# A nanobody against a bacterial gamma carbonic anhydrase family protein

The target was a bacterial protein of the gamma carbonic anhydrase family, possibly a single domain of it. Its binding site combined strands, offering exposed backbone and hydrophobic side chains, with loops bearing charged residues.

Target sequence: MSGFWIHESAVVIGDVSLADDVSVWPTAVIRGDVERIVIGARSNVQDGAVIHADPGKPTIVGEDCVIGHRAVVHGTILEDGVLVGMGAILLNNVRVGAGKHHRGQARW

The starting binder was a 116-residue nanobody: QVQLVESGGGLVRTGGSLRLSCAASGSISSRNYMKWYRQAPGLQREWIATISSSGSTQYASSVEGRFTGSRENEETVYLYLNNLEPEDTAVYYCEVVDLRYIEFYWGQGTQVTVSS

Folding the sequences together gives this model.
């Protein structure tokens, strides 16, 4: 592995592109089996988070993002510096701007 | 507007090797991923490799150990195809993902044909 870290209990499947200094924490699931998933540099995917997508609706996580514990990020574009709070749910076609925080269920 | 040109495809015998190139022209940010896909007739497009902006590589299990990607600079990557098999016959496509603007660009593809 070249510059990113994936805990042994995390699951990363399919078309998933991880940049340098990305970390994927215990029990997280990143599944690029339907559509591509891209995670920018220095972002972290914390314990139990789930990242997936639907056809034609890729999930793109920018640089310096935090994907909080048990968050769901599905078909979503996150600009640089976004913090997704613990347990937040972001669904298809959502685009979240840099520096914003999100908690709970959201659909943008 | 970004244009991608793949090259290096051709006809090769089983066990042979090829080097594919993908060159981008136009304005792309230094924050880009260049990715390789392939599509055999009648099948869905298959992701095979990603080369990050820093040159870090990831591969699909179907090609890991046989294919090697590398980045020359912000605009150019290569894919080295080794120990080719007839099942590797496909059109090979390059995609650039520009992470600054969240834009996706595709090349027109280069044909790789592996004969027995």
């Amino acid at each position: 592995m070249s510059g990113f870290w994936i805990h042994e209990s995390a699951v990363v499947i399919g078309d998933v592109s991880l940049a340098d200094d990305v970390s994927v924490w215990p029990t997280a699931v990143i599944r690029g089996d339907v559509e591509r998933i891209v995670i920018g540099a220095r972002s972290n995917v914390q314990d139990g988070a789930v990242i997936h997508a639907d056809p034609g609706k890729p999930t793109i996580v920018g640089e310096d993002c935090v994907i909080g514990h048990r968050a769901v990020v599905h078909g979503t574009i996150l600009e640089d510096g976004v913090l997704v709070g613990m347990g937040a749910i972001l669904l298809n076609n959502v685009r979240v701007g840099a520096g914003k925080h999100h908690r709970g269920q959201a659909r943008w | 507007q970004v244009q991608l040109v793949e090259s290096g495809g051709g006809l090769v015998r089983t066990g042979g090797s090829l080097r594919l190139s993908c060159a981008a022209s136009g304005s792309i940010s230094s924050r880009n991923y260049m990715k390789w896909y392939r599509q055999a007739p009648g099948l869905q497009r298959e992701w095979i490799a990603t080369i990050s902006s820093s040159g870090s590589t990831q591969y699909a299990s179907s090609v890991e150990g046989r294919f090697t990607g590398s980045r020359e600079n912000e605009e150019t990557v290569y894919l080295y195809l080794n120990n080719l098999e007839p099942e590797d016959t496909a059109v090979y496509y390059c995609e650039v993902v520009d992470l600054r603007y969240i834009e996706f660009y595709w090349g027109q593809g280069t044909q790789v044909t592996v004969s027995s």

Residues are numbered sequentially along each chain, not by an antibody scheme. All structures and outcomes here came from computational prediction rather than measurement. Each trial mutated the best binder so far, called the parent, and was compared with it.

## Trial 1: Gln58Asn

The binder's Gln58, in CDR2, lay against target Phe4 and Ser17 and hydrogen-bonded to the backbone of Val16 and Leu18. With Gln58Asn, predicted affinity decreased, and no reliable complex emerged. The shorter amide may have reached that backbone less well in this parent.

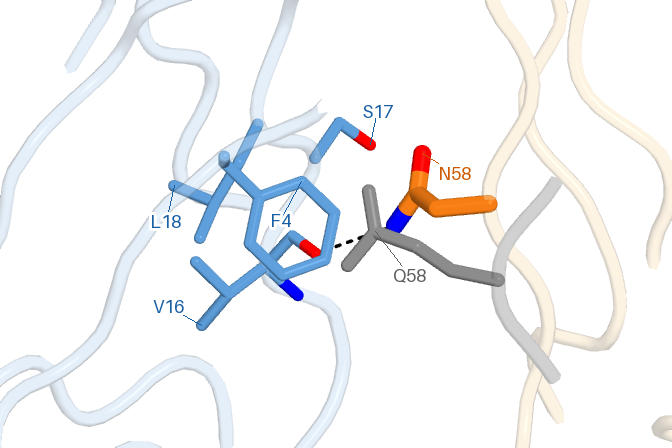
Gln58Asn beside target Phe4, Val16, Ser17 and Leu18, with the old side chain gray, the new one orange and target residues blue. These views use one predicted model apiece and draw its polar contacts as dashes; a bond that most other predictions lack is treated as absent in the text.

## Trial 2: Tyr33Ile + Phe104Glu

Tyr33, in CDR1, covered target Ser17, Ala19 and Val38 and hydrogen-bonded to the Ala19 and Ile39 backbone. Phe104, in CDR3, rested on target Arg36, Pro58 and Ile60. The double mutant was a far poorer predicted binder, with no dependable placement. Losing both rings probably removed too much packing surface.

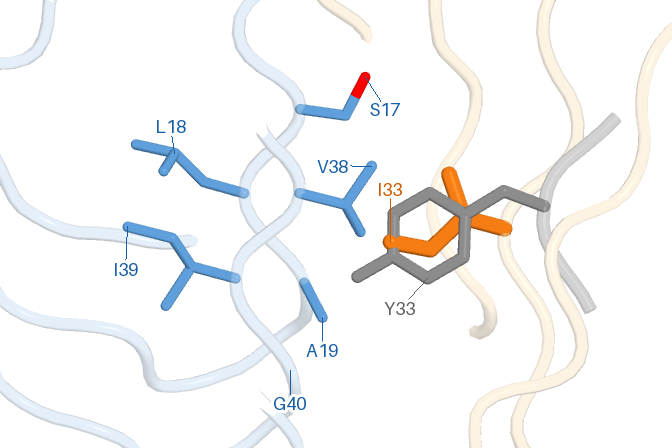
Tyr33Ile with target Ser17, Ala19, Val38 and Ile39.

## Trial 3: Ser52Asn

Ser52, in CDR2, had no consistent contact with the target. Ser52Asn was predicted to boost binding greatly and became the parent. The asparagine hydrogen-bonded to the target's Leu18 backbone and to Asp20, suggesting that its longer amide bridged a gap that serine could not.

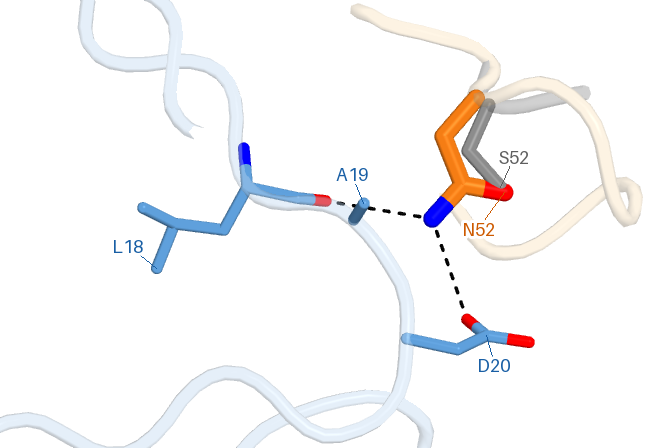
Ser52Asn with target Leu18, Ala19 and Asp20.

## Trial 4: Tyr33Leu + Phe104Gly

Tyr33 now covered target Ser17, Leu18, Ala19 and Val38 and bonded to the Ile39 backbone, while Phe104 leaned on Arg36 and Ile60. Replacing both was predicted to diminish binding. Leu33 only grazed the tyrosine's patch, Gly104 made no lasting contact, and the binder's Ser56 lost its hydrogen bond to target Asp20. Thinner packing at either position could have been responsible.

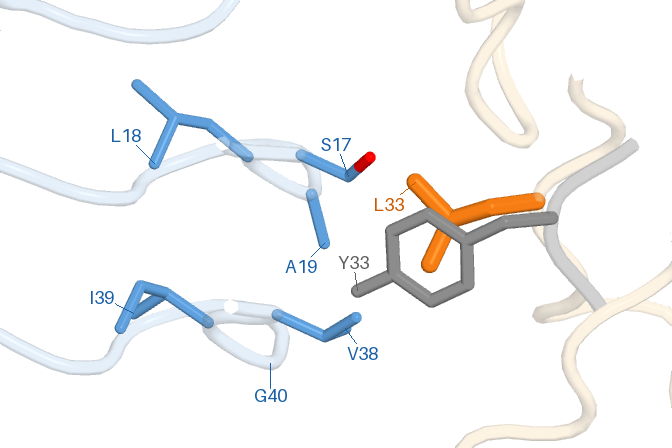
Tyr33Leu with target Ser17, Leu18, Ala19 and Val38.

## Trial 5: Tyr33Trp + Ser56Ala

These mutations enlarged the ring over target Ala19 and Val38 and removed the CDR2 hydroxyl that bonded to target Asp20. The variant was much less likely to bind, by the model, which could not place it confidently. Tryptophan may have been too bulky, though the missing hydroxyl could also have mattered.

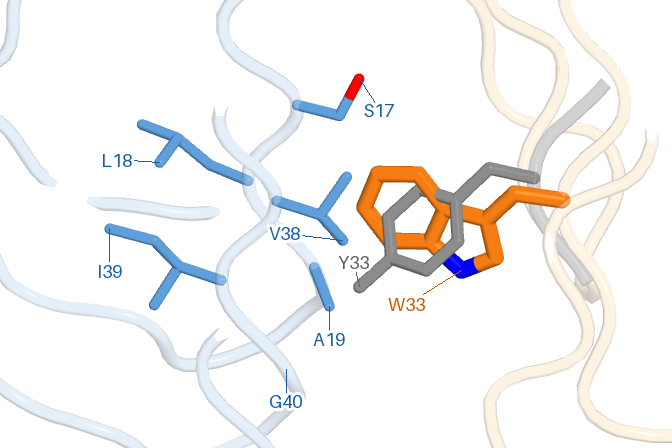
Tyr33Trp with target Ser17, Ala19, Val38 and Ile39.

## Trial 6: Lys35Gln + Glu95Asp + Ile102Ser

Lys35, in CDR1, formed a salt bridge with target Asp15 and a hydrogen bond with Ser17. In CDR3, Glu95 paired with target Arg36, and Ile102 lay on Ile60 and Ile77. Predicted affinity decreased sharply, and the binding mode became uncertain. Neutralizing the lysine, shortening the acid and shedding hydrophobic surface were all plausible causes.

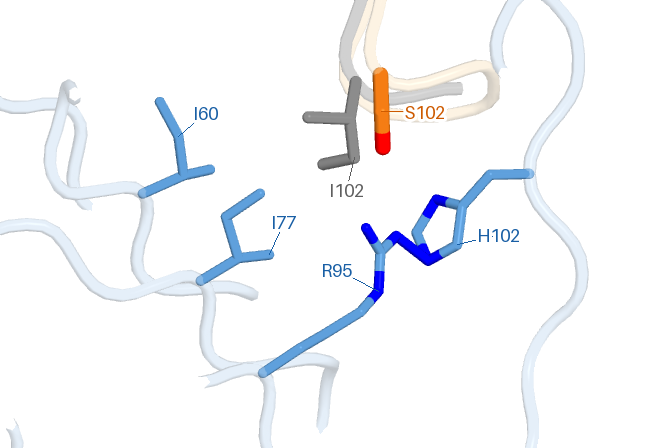
Ile102Ser, overlaid on the parent's pose, with target Ile60 and Ile77.

## Trial 7: Tyr33Gln + Lys35Tyr

Tyr33 and Lys35 flanked target Ser17, the ring extending to Val38 and the amine to Asp15. This pair of mutations was predicted to be severely damaging and gave no trustworthy complex. Glutamine presumably could not supply the ring's broad face, nor tyrosine the lysine's charge.

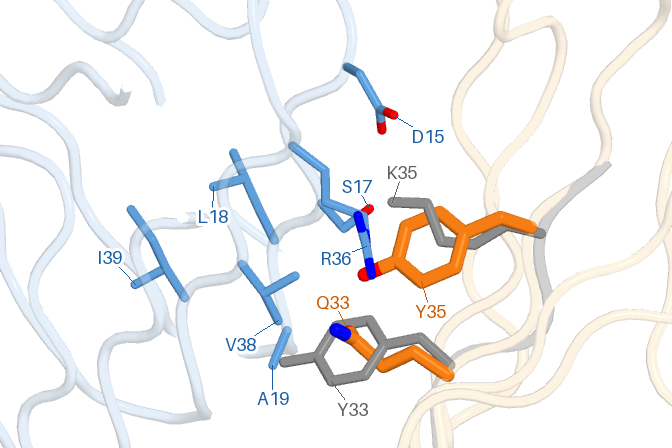
Tyr33Gln + Lys35Tyr, overlaid on the parent's pose, with target Asp15, Ser17 and Val38.

## Trial 8: Lys35Ser + Ile102Val + Phe104Tyr

Lys35 paired with target Asp15, while Ile102 and Phe104 shared target Ile60. The triple mutant was a much poorer predicted binder and lacked a convincing pose. Because the CDR3 changes were conservative, the lost lysine was the likeliest cause, although it was not tested alone.

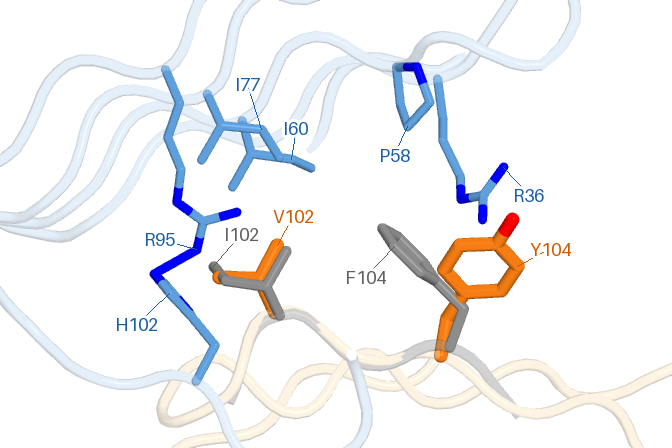
Ile102Val + Phe104Tyr, overlaid on the parent's pose, with target Arg36, Ile60 and Ile77.

## Trial 9: Tyr33Trp + Gln58Thr

Tyr33 covered the target's Ala19 and Val38, and Gln58 touched Phe4 while bonding to the Val16 and Leu18 backbone. Together the mutations were predicted to diminish binding greatly, leaving the complex unresolved. An oversized ring again fitted the result, but so did a threonine too short to reach the strand.

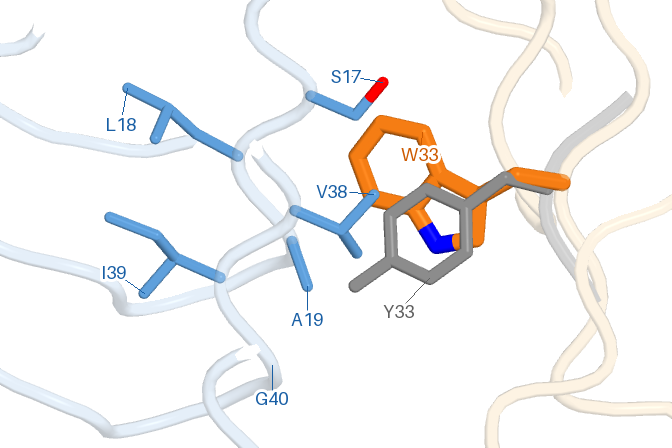
Tyr33Trp with target Ser17, Leu18, Ala19 and Val38.

## Trial 10: Ser54Asp + Gln58Asp + Ile102Val

Ser54, in CDR2, hydrogen-bonded to target Asp20, Gln58 held the Val16 and Leu18 backbone, and Ile102 met Ile60 and Ile77. By the model, this variant was far less likely to bind, and its position was uncertain. Asp54 may have repelled Asp20, while Asp58 would have been unable to donate hydrogen bonds to backbone carbonyls.

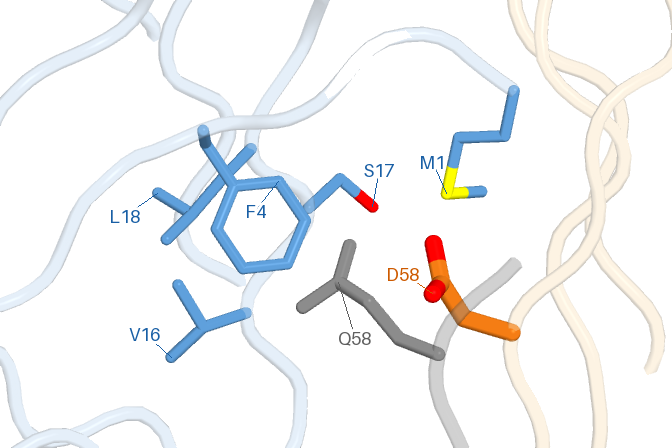
Gln58Asp with target Phe4, Val16, Ser17 and Leu18.

## Trial 11: Tyr33Phe + Gln58Asn

Both original residues bonded to target backbone, Tyr33 at Ile39 and Gln58 at Val16 and Leu18. The combination was predicted to be advantageous and was carried forward.

Phe33 kept the packing from Ser17 through Ala19 and on Val38, without the Ile39 bond, and Asn58 retained only the Val16 bond. The binder's Thr50 and Ser56 also lost hydrogen bonds, to target Ser17 and Asp20 respectively. These contacts did not explain the gain. Since Gln58Asn alone had been unfavorable in trial 1, its effect may have depended on its neighbors.

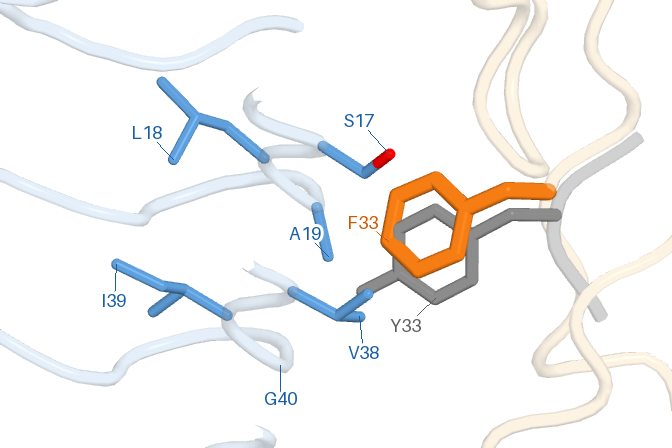
Tyr33Phe with target Ser17, Leu18, Ala19, Val38 and Ile39.

## Trial 12: Arg31Val + Asn32Asp + Tyr101Asp

Arg31, in CDR1, formed salt bridges with target Glu63 and Asp80. Neither neighboring Asn32 nor Tyr101, in CDR3, engaged the target steadily. Predicted affinity increased, and this variant became the parent.

Val31 and Asp101 made no persistent contacts, Asp32 sat near the like-charged Glu63, and the binder's Ile102 left target Ile60. Nothing here accounted for the improvement, but the Arg31 salt bridges were evidently dispensable.

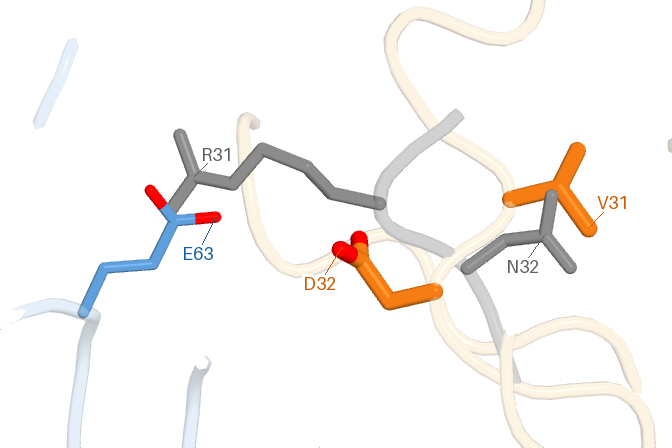
Arg31Val + Asn32Asp near target Glu63, with the old binder overlaid on the new pose.

## Trial 13: Ser53Gly

Ser53, in CDR2, only brushed target Asp20. Ser53Gly was predicted to be tolerated, with essentially no change, and the parent was retained. Glycine stayed equally peripheral, although the binder's Ser54 gained a backbone hydrogen bond with Asp20. The serine side chain apparently contributed little.

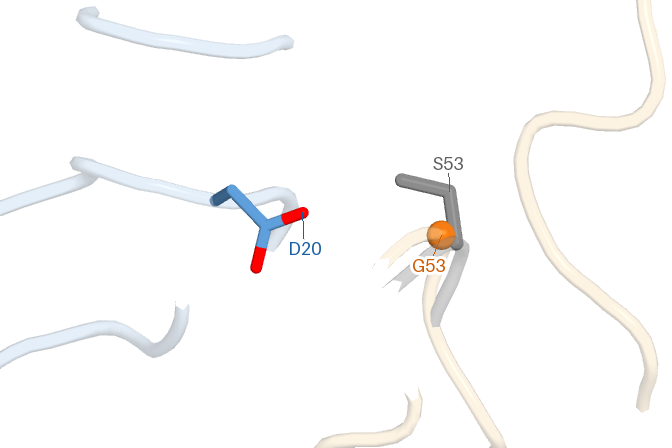
Ser53Gly beside target Asp20.

## Trial 14: Ser29Trp + Lys35His + Ser54Asn

Ser29, in CDR1, had no regular target partner. Lys35 engaged target Asp15 and Ser17, close to the like-charged Arg36, and Ser54 bonded to Asp20. The mutations were predicted to be highly damaging, and no credible pose remained. Histidine, shorter and mostly neutral, probably replaced lysine poorly, but the other changes may have contributed.

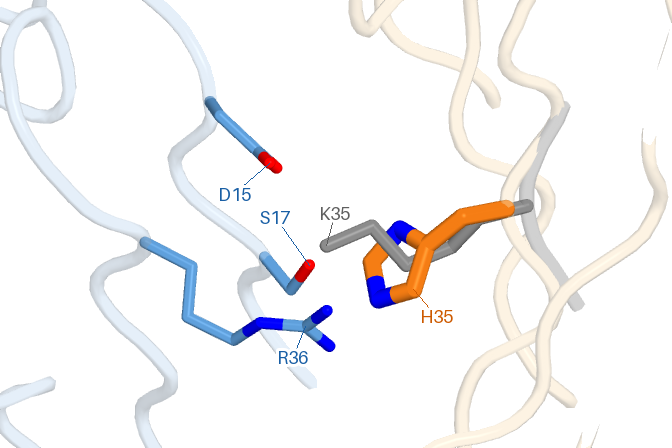
Lys35His, overlaid on the parent's pose, with target Asp15, Ser17 and Arg36.

## Trial 15: Asn52Ile + Ser56Asn + Asp101Tyr

Asn52 bonded to the target's Leu18 backbone and Asp20, Ser56 rested on Phe4, and Asp101 had no stable contact. Predicted affinity decreased steeply.

Ile52 merely pressed against Asp20, Asn56 skimmed target Gly3, and Tyr101 remained unengaged. The binder's Thr50 and Asn58 lost their holds on Ser17 and Val16 respectively. Removing the amide introduced in trial 3 probably loosened CDR2.

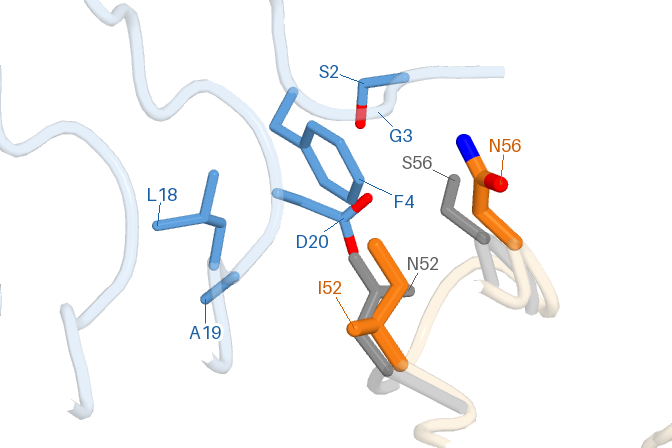
Asn52Ile + Ser56Asn with target Gly3, Phe4, Leu18 and Asp20.

## Trial 16: Phe33Gln + Asp101Glu

Phe33 covered target Ser17, Leu18, Ala19 and Val38, whereas Asp101 had no steady partner. The result was a far poorer predicted binder, docked in a different way. Gln33 touched and hydrogen-bonded to Ser17 alone, and Glu101 stayed free, suggesting that the ring had helped fix the nanobody's orientation.

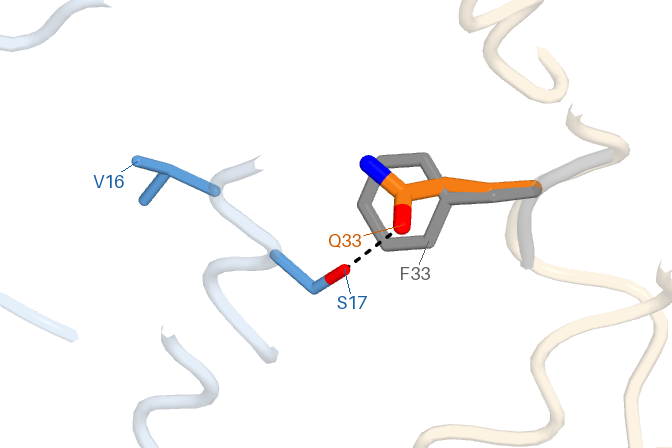
Phe33Gln with target Val16 and Ser17, the old binder overlaid on the new pose.

## Trial 17: Ser29Glu + Ser54Lys + Leu99Phe

Ser29 lacked a lasting contact, Ser54 bonded to target Asp20, and Leu99, in CDR3, sat on Val38. These mutations were predicted to diminish binding markedly.

Glu29 found no partner, and Lys54 lay against Asp20 without bonding to it. Phe99 spread over target Val38, Gly40, Ile60 and Gly62, while the binder's Phe104 left Ile60. The binder's Arg100 gained salt bridges to target Glu63 and Asp80, and Asp32 no longer sat near Glu63. The lost Ser54 bond or displaced Phe104 may have outweighed these apparent gains.

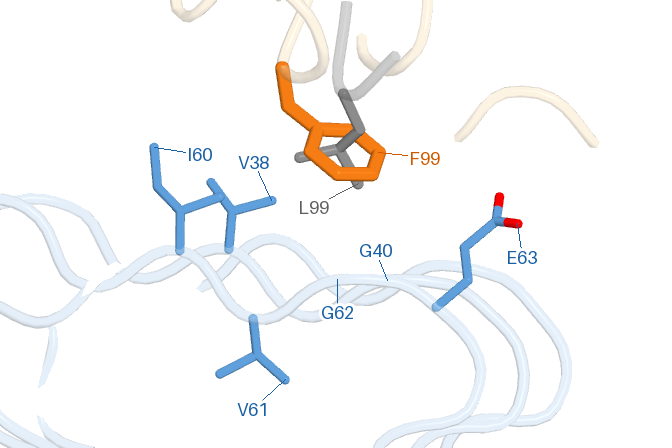
Leu99Phe with target Val38, Gly40, Ile60 and Gly62.

## The final design

The best design, from trial 12, carried Arg31Val + Asn32Asp + Tyr33Phe + Ser52Asn + Gln58Asn + Tyr101Asp. It was a far better predicted binder than the starting nanobody, with a confidently modelled interface.

Final sequence: QVQLVESGGGLVRTGGSLRLSCAASGSISSVDFMKWYRQAPGLQREWIATINSSGSTNYASSVEGRFTGSRENEETVYLYLNNLEPEDTAVYYCEVVDLRDIEFYWGQGTQVTVSS

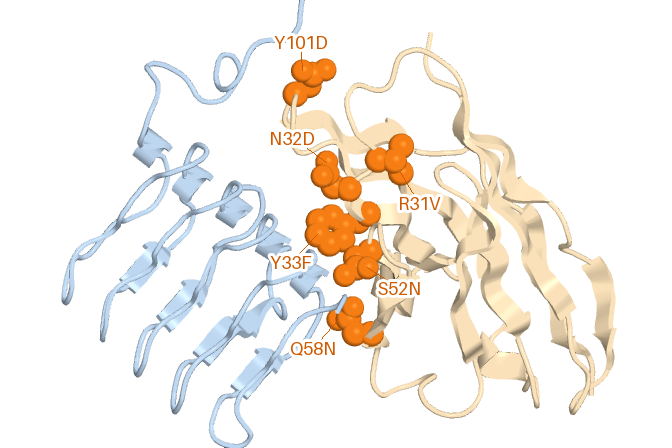
The final complex, with the target pale blue, the binder pale orange and side chains differing from the start as orange spheres.

## What the target wants from a binder

The predictions favored polar partners along the target's Asp15 to Asp20 stretch. Binder Asn52, linking the Leu18 backbone and Asp20, was the only gain isolated to one mutation. Ser54 supplied a small hydroxyl for Asp20, an amide at 58 met the Val16 backbone, and Lys35 countered Asp15, supported by framework Tyr37 and Trp47.

Over target Ala19 and Val38, the model preferred phenylalanine or tyrosine at binder position 33. In CDR3, Glu95 paired with target Arg36, Leu99 covered Val38, and Phe104 lay on Arg36 and Ile60, although none was tested alone.

The predictions argued against replacing Lys35 or Asn52, putting a charge at 54, or placing tryptophan, glutamine or an aliphatic residue at 33, though all these warnings came from combined mutations. Salt bridges to target Glu63 and Asp80 appeared optional, and additional contacts did not by themselves make a better predicted binder.